A binder for this BPSL0761 family protein from Comamonadaceae faces a mixed chemical problem. The site combines helices bearing both greasy and charged side chains with a loop that offers an aromatic ring and backbone hydrogen-bonding groups. All structures and outcomes here come from computation, not laboratory measurement.

Target: MTVPEERTLAVLQTRIFLQELANAPPKNRVPEAVRQEAIRLLRHYPAPSHLELAHLHAPGWFGPVRGFGT

Starting binder, 91 residues: SRDILRRRLRNLLRNLRRRMSPEDIRRFIRAIRGDPDSQREALEILRRNLGDGGGGPDGIDPEIAHLYILDMKQNFPDIFEEVAEEILREL

The two are predicted to dock like this:
Amino acid sequence: MTVPEERTLAVLQTRIFLQELANAPPKNRVPEAVRQEAIRLLRHYPAPSHLELAHLHAPGWFGPVRGFGT
Amino acid sequence: SRDILRRRLRNLLRNLRRRMSPEDIRRFIRAIRGDPDSQREALEILRRNLGDGGGGPDGIDPEIAHLYILDMKQNFPDIFEEVAEEILREL
């Protein structure tokens, strides 16, 4: 069972992963189709401000953004 | 809800200021204000100053901090500029 804090973190960590794919240097040899899919998914992917507001309106589903010293 | 975002960003940037030299905080803010390549490179400034993700409850995860600050710069630029100028004035 995913608790609200874990859900918010998972969304943000997934965004970070997608950004790493989209911005991977040539040496990482990320296939172009994978890079373009990451760019496509990021276009409407939730940002941290969206999750802060989601927490405010639905605290039982999304926790606050954490990891920066409270 | 804008007040909540402003307060969270202010707390974050003040937390970064406590862990970074004045020179590095200026470089970081300049990079965030810059083009997308400079914005991506700002993450390395955080990694150098914060280490491997700031374990414990007081730590700062550089990837999350970077993502949050870019979000504020891009989607709430008035809030970002207000807080950034406040931080720079206090150096």

Each candidate is made from, and compared with, the best design so far, called the reference.

## Candidate 1

The binder's Asp61 makes a backbone hydrogen bond with target Gly67, Tyr68 hydrogen-bonds to target Glu52 amid nonpolar contacts, and Asp71 and Phe76 engage target Ser49. What happens with serine in place of Asp61, isoleucine in place of Tyr68, leucine in place of Asp71 and serine in place of Phe76?

Predicted binding deteriorates sharply, and no reliable complex emerges. Losing the hydrogen-bonding side chains at 68 and 71 is a plausible cause.

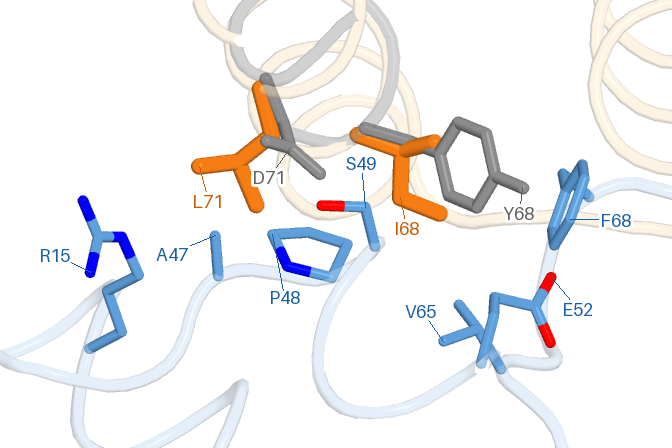
Binder edits Asp71Leu and Tyr68Ile, overlaid on the reference pose near target Ser49 and Glu52, with old side chains gray, new ones orange and target residues blue. Each close-up shows one of several predicted models, with close polar atoms joined by dashes; the description keeps to bonds found in a majority of the models.

## Candidate 2

The binder's Asn15 hydrogen-bonds to the backbone of target Phe68. With aspartate in place of Asn15, does the binder hold the target more or less firmly than the reference does?

Less firmly, by prediction. Asp15 only grazes target Phe68 and Gly69, and binder Gly59 and Tyr68 also lose hydrogen bonds. Aspartate lacks the amide's hydrogen-bond donor, which may matter here.

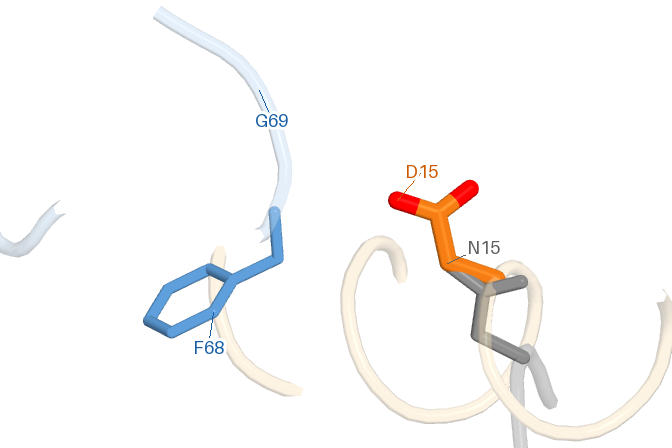
Binder edit Asn15Asp beside target Phe68 and Gly69.

## Candidate 3

Binder Ile60 rests against target Phe68, whose backbone Asn15 engages. Do threonine in place of Asn15 and leucine in place of Ile60 strengthen binding?

No, modelled binding gets weaker. Leu60 keeps the packing, but Thr15 hardly reaches Phe68, suggesting that it gives up a hydrogen bond without compensation.

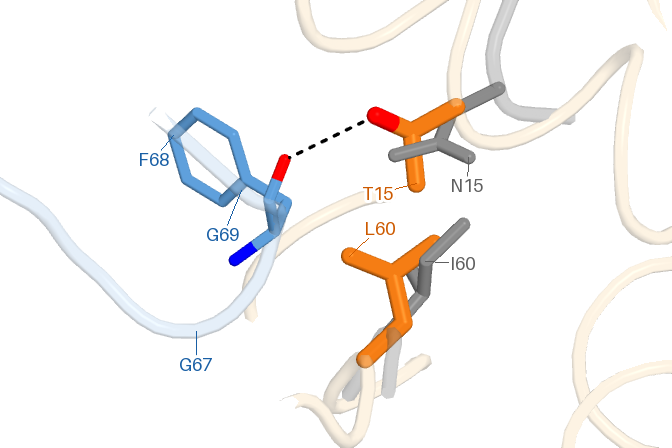
Binder edits Ile60Leu and Asn15Thr near target Gly67, Phe68 and Gly69.

## Candidate 4

Binder Leu12, Asn15 and Ile60 surround target Phe68, while Pro57 brushes target Gly69 and Thr70. Would a variant be preferred with phenylalanine in place of Leu12, arginine in place of Asn15, tyrosine in place of Pro57 and leucine in place of Ile60?

No, the reference is expected to bind far better. The variant has no dependable pose; three larger side chains may crowd the target loop.

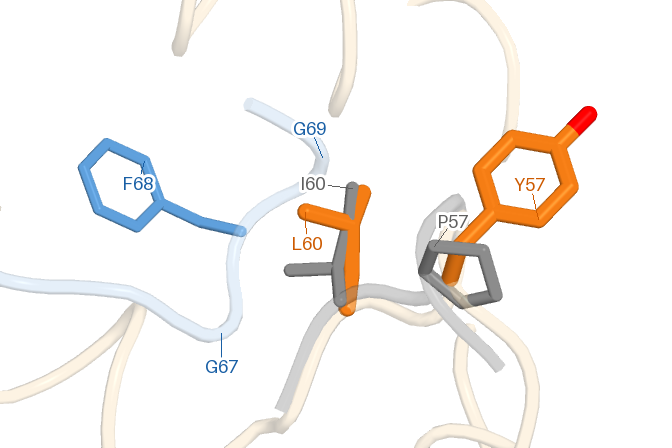
Binder edits Pro57Tyr and Ile60Leu, overlaid on the reference pose near target Phe68 and Gly69.

## Candidate 5

Binder Asn15 still holds the backbone of target Phe68. Does phenylalanine in place of Asn15 reduce affinity?

Yes, predicted affinity falls steeply, with no convincing placement on the target. In this version of the binder, the ring apparently cannot make up for the hydrogen bond.

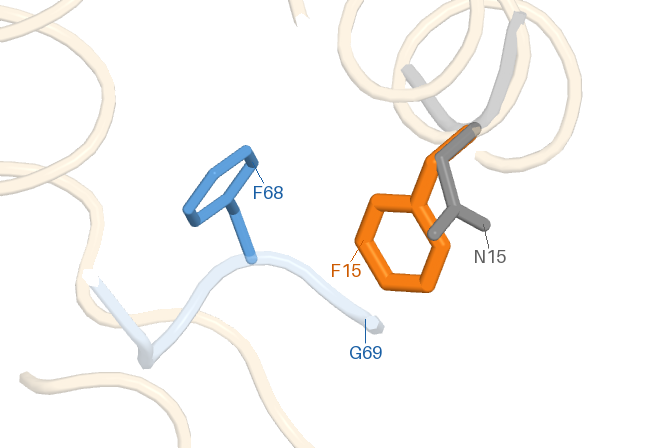
Binder edit Asn15Phe, overlaid on the reference pose beside target Phe68 and Gly69.

## Candidate 6

Binder Asp58 skims target Gly69, and Glu63 lies against target Ile16. Do asparagine in place of Asp58 and isoleucine in place of Glu63 make a weaker binder?

Not weaker, just about equivalent in the model. Asn58 stays peripheral and Ile63 still meets Ile16, so neither negative charge seems essential.

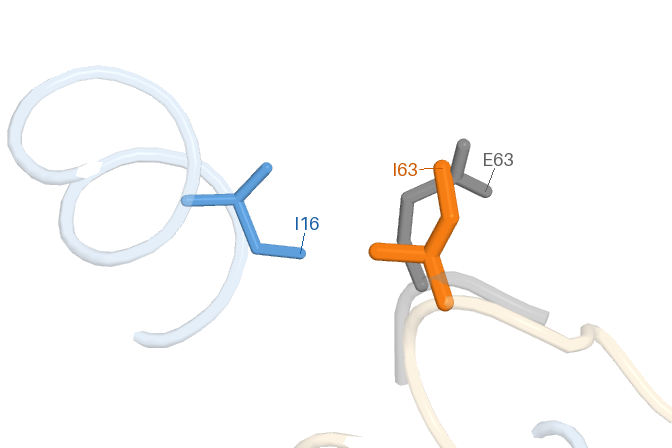
Binder edit Glu63Ile beside target Ile16.

## Candidate 7

Binder Pro57 brushes the target loop, and Leu67 packs against target Arg15 and Pro48. What happens with alanine in place of Pro57 and tyrosine in place of Leu67?

Predicted binding deteriorates. Ala57 loses touch, while Tyr67 adds packing with target Leu12 and Ala47 and a hydrogen bond to the backbone of target Pro46. These added contacts do not explain the decline.

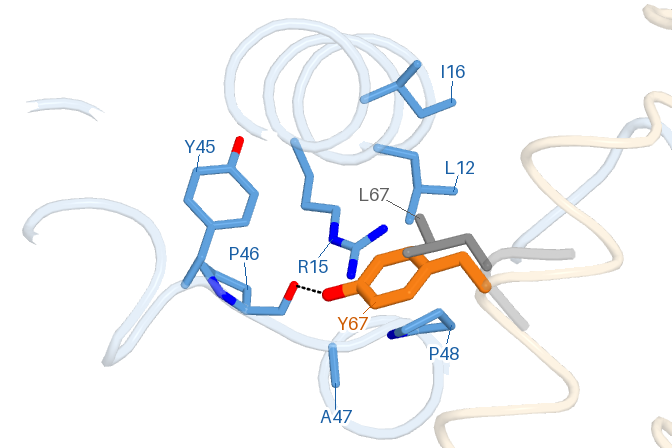
Binder edit Leu67Tyr among target Leu12, Arg15, Pro46 and Pro48.

## Candidate 8

Binder Arg8 forms a salt bridge with target Glu52 and hydrogen-bonds to the backbone of target Val65. Binder Leu5 meets target Ser49 and Glu52, Glu63 meets target Ile16, and Arg40 has no lasting contact. Is binding better or worse with isoleucine in place of Leu5, glycine in place of Arg8, lysine in place of Arg40 and lysine in place of Glu63?

Much worse, by prediction, with no trustworthy pose. Removing Arg8 is the likeliest cause, though it is not tested alone.

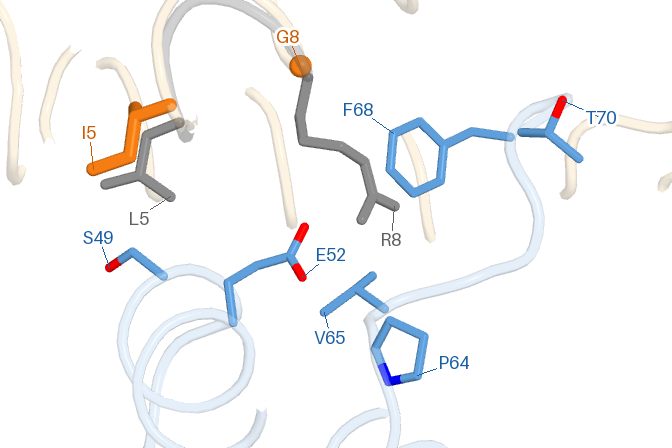
Binder edits Arg8Gly and Leu5Ile, overlaid on the reference pose near target Glu52 and Val65.

## Candidate 9

Binder Asp58 skims target Gly69, and Gly59 shares a backbone hydrogen bond with it. Do leucine in place of Asp58 and alanine in place of Gly59 strengthen binding?

No, computed binding gets far weaker and the pose becomes uncertain. The pair may disturb the loop shape that supports this hydrogen bond.

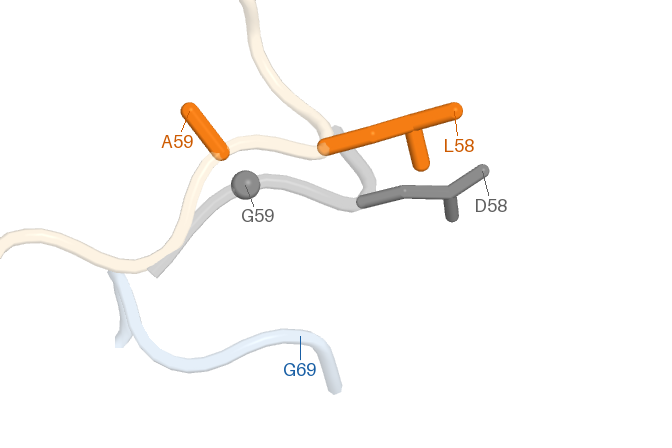
Binder edits Gly59Ala and Asp58Leu, overlaid on the reference pose near target Gly69.

## Candidate 10

The binder's Asp52 sits in a loop with no regular target contact. Would glutamate in place of Asp52 be preferred?

No; neither version is predicted to bind better. The new side chain keeps the charge and also stays off the target, which probably explains the tie.

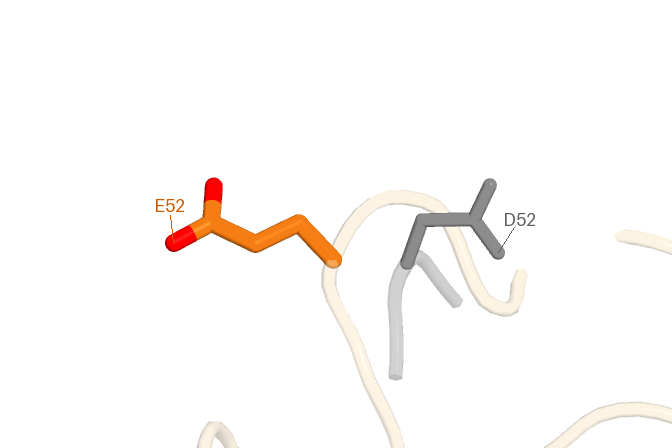
Binder edit Asp52Glu, with no target residue near enough to show.

## Candidate 11

Binder Ile4 packs against target Leu56, Glu63 against target Ile16, and Leu67 against target Arg15 and Pro48; Asn11 makes no consistent contact. Is affinity reduced by valine in place of Ile4, glutamine in place of Asn11, histidine in place of Glu63 and glycine in place of Leu67?

No, predicted affinity increases, and all four edits enter the reference. Val4 and His63 keep their partners, while Gln11 and Gly67 make only glancing contacts. Binder Leu5 gains target Leu53 and Asp58 hydrogen-bonds to target Thr70, although binder Tyr68 loses its Val65 contact and Glu52 hydrogen bond. Less bulk at 67 may let the binder settle differently, but no single edit can be credited.

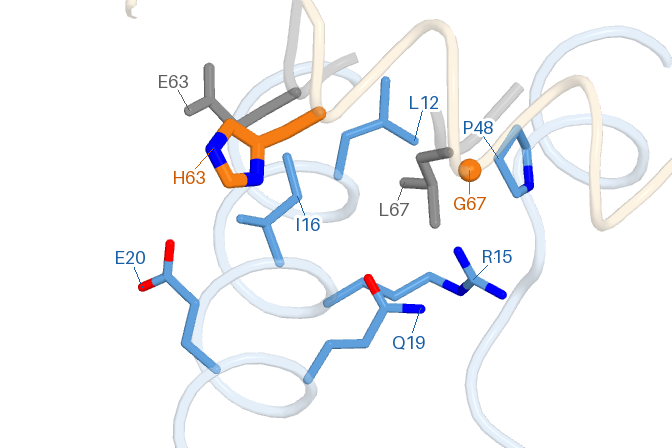
Binder edits Leu67Gly and Glu63His near target Arg15, Ile16, Glu20 and Pro48.

## Candidate 12

Binder Ser1 grazes target Leu53, Leu56 and His57, and Tyr68 packs against target Pro48 and Phe68. Do lysine in place of Ser1 and leucine in place of Tyr68 make a weaker binder?

Yes, a much weaker one in the model, without a settled pose. Since Ser1 is marginal, the missing aromatic ring is the stronger suspect.

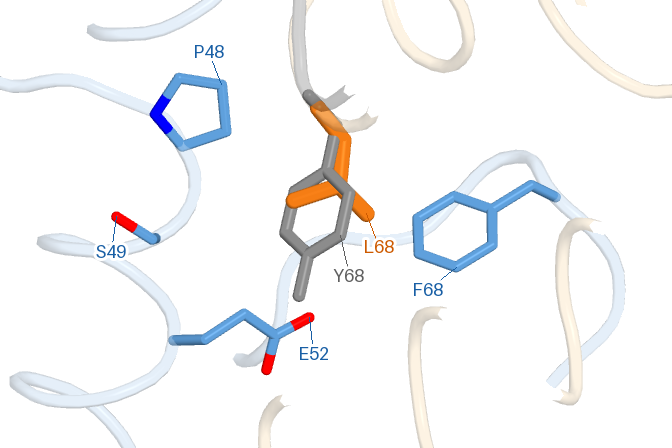
Binder edit Tyr68Leu near target Pro48, Glu52 and Phe68.

## Candidate 13

In the present reference, binder Asn15 hydrogen-bonds to the backbone of target Phe68. What happens with phenylalanine in place of Asn15?

Predicted binding improves greatly, and the edit is kept. Binder Phe15 and Gln11 now pack against target Phe68. The binder loop trades hydrogen bonds at 58, 59 and 61 for one between the backbones of Ile60 and target Gly67. This same edit fares badly in candidate 5, so the ring's benefit evidently depends on one or more edits from candidate 11.

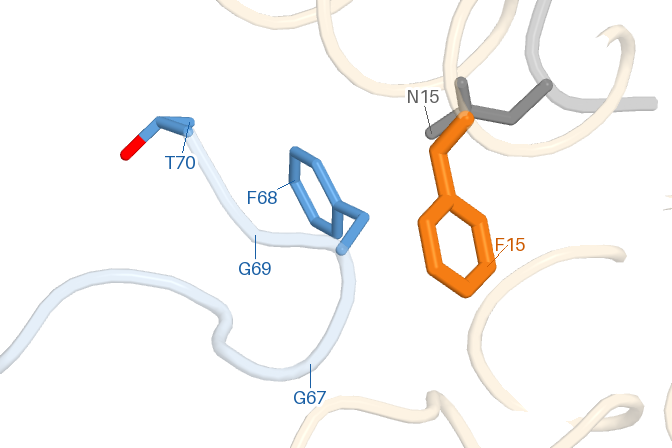
Binder edit Asn15Phe beside target Gly67, Phe68, Gly69 and Thr70.

## Candidate 14

Binder Ser1 grazes target Leu53, Ile60 holds target Gly67 and Phe68, and the binder's Gly67 skims target Arg15. Binder Tyr68 again hydrogen-bonds to target Glu52. Is binding better or worse with glutamate in place of Ser1, arginine in place of Ile60, glutamine in place of Gly67 and methionine in place of Tyr68?

Far worse, by prediction. Glu1 hydrogen-bonds to target His57, and Gln67 to target Arg15 and Gln19. However, Arg60 scarcely meets the loop and Met68 retains only target Pro48. The central losses probably outweigh the gains.

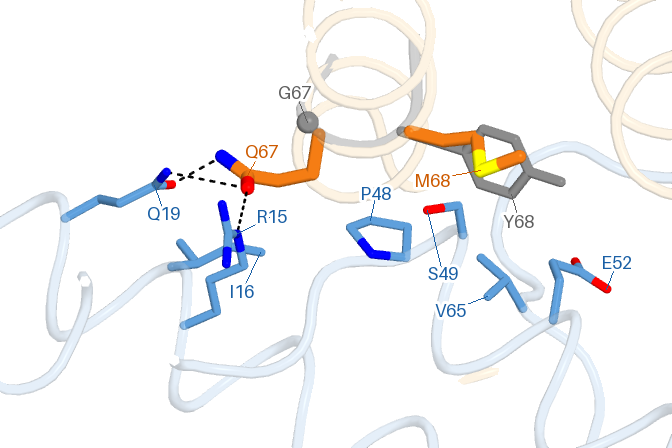
Binder edits Tyr68Met and Gly67Gln near target Arg15, Gln19, Pro48 and Glu52.

## Candidate 15

Binder Val4 and Leu5 cover target Leu56 and Leu53, while Arg8 and Tyr68 both engage target Glu52 and Val65. Is binding strengthened by methionine in place of Val4, phenylalanine in place of Leu5, isoleucine in place of Arg8 and threonine in place of Tyr68?

No, modelled binding gets far weaker, and no credible complex forms. Glu52 loses both polar partners, a likely contributor.

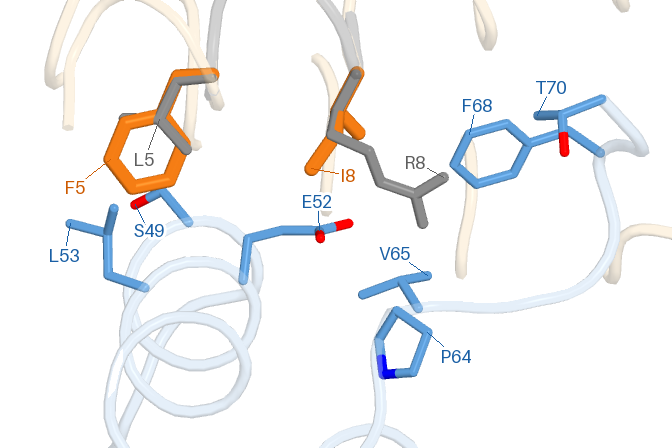
Binder edits Arg8Ile and Leu5Phe, overlaid on the reference pose near target Glu52, Leu53 and Val65.

## Candidate 16

Binder Pro57 now lies clear of the target, and His63 rests on target Ile16. Would glutamate in place of both Pro57 and His63 be preferred?

No, the reference is expected to bind far better. Glu57 stays clear and Glu63 still meets Ile16, but binder Ile60 loses its backbone hydrogen bond. Repulsion from nearby target Glu20, or a looser loop without proline, could be responsible.

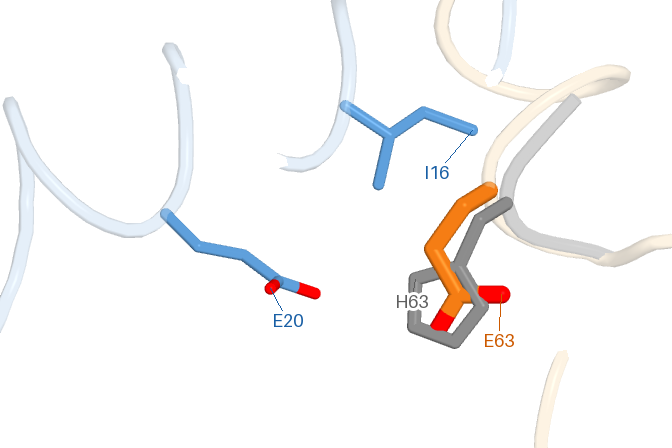
Binder edit His63Glu near target Ile16 and Glu20.

## Candidate 17

Binder Gln11 and Phe15 flank target Phe68, Leu5 meets target Ser49, Glu52 and Leu53, and Asp58 brushes target Gly67. Is affinity reduced by methionine in place of Leu5, tryptophan in place of both Gln11 and Phe15, and asparagine in place of Asp58?

Yes, predicted affinity drops heavily, leaving no reliable pose. Two tryptophans may be too bulky around Phe68.

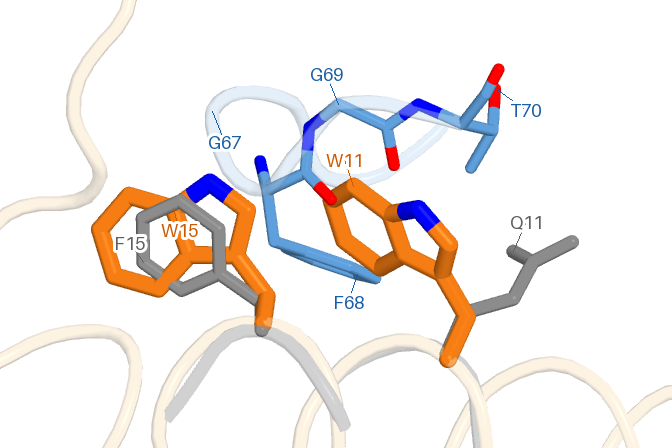
Binder edits Gln11Trp and Phe15Trp, overlaid on the reference pose near target Phe68 and Thr70.

## Candidate 18

Binder Gly59 just reaches target Gly67, and Ile69 has no stable target contact. Do alanine in place of Gly59 and alanine in place of Ile69 make a weaker binder?

Not weaker; stronger, in fact, by prediction, and both edits are kept. Neither alanine adds a contact, and binder Leu5 loses target Glu52, so contacts do not explain the gain. Unlike in candidate 9, Asp58 remains and Gly59 has no backbone hydrogen bond to lose, which may make alanine acceptable.

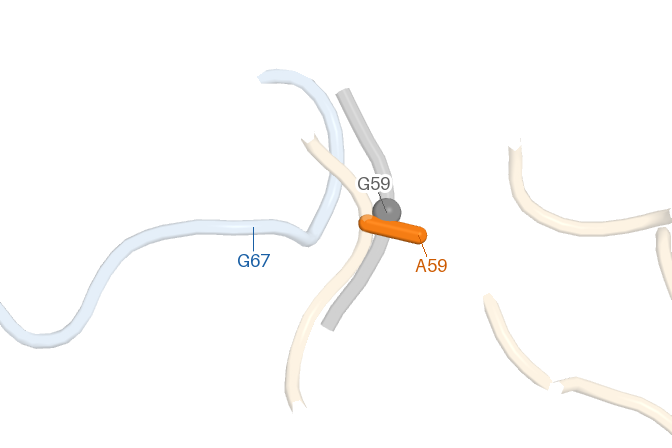
Binder edit Gly59Ala near target Gly67.

## What the target wants

Candidate 18 is the best overall, with a confidently modelled interface and far better predicted binding than the start. It carries Val4, Gln11, Phe15, Ala59, His63, Gly67 and Ala69.

Final binder: SRDVLRRRLRQLLRFLRRRMSPEDIRRFIRAIRGDPDSQREALEILRRNLGDGGGGPDAIDPHIAHGYALDMKQNFPDIFEEVAEEILREL

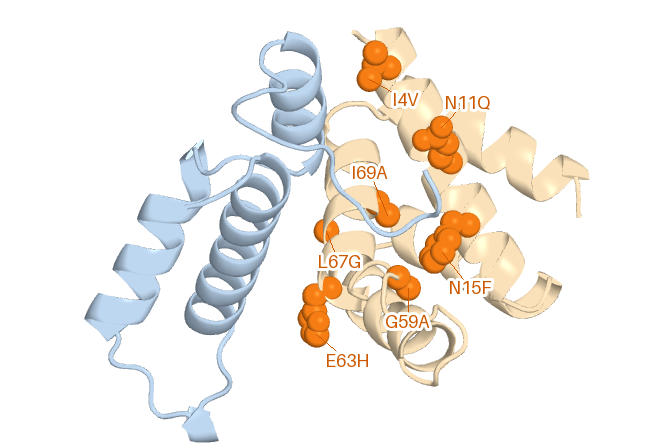
The whole final complex, with the target pale blue, the binder pale orange and side chains that differ from the start as orange spheres.

The predictions favor enclosing target Phe68 with binder Arg8, Gln11, Leu12, Phe15, Ile60 and Tyr68, while Ile60 hydrogen-bonds to the backbone of target Gly67. Phenylalanine at 15 is the only gain traced to a single edit, and it helps only once other positions have changed.

They also favor polar partners for the adjoining target helix: binder Arg8 and Tyr68 for Glu52, and Asp71 for Ser49. Modest aliphatic side chains at binder positions 4, 5 and 64 cover target Leu56, Leu53 and Leu12, while binder His63 rests on target Ile16 and Phe76 on target Ser49.

The predictions discourage replacing binder Arg8 or Tyr68, crowding the target loop with tryptophans, adding bulk at binder position 67, and placing glutamates at binder positions 57 and 63 together. These cautions come from combined edits, so the cost of each alone remains uncertain.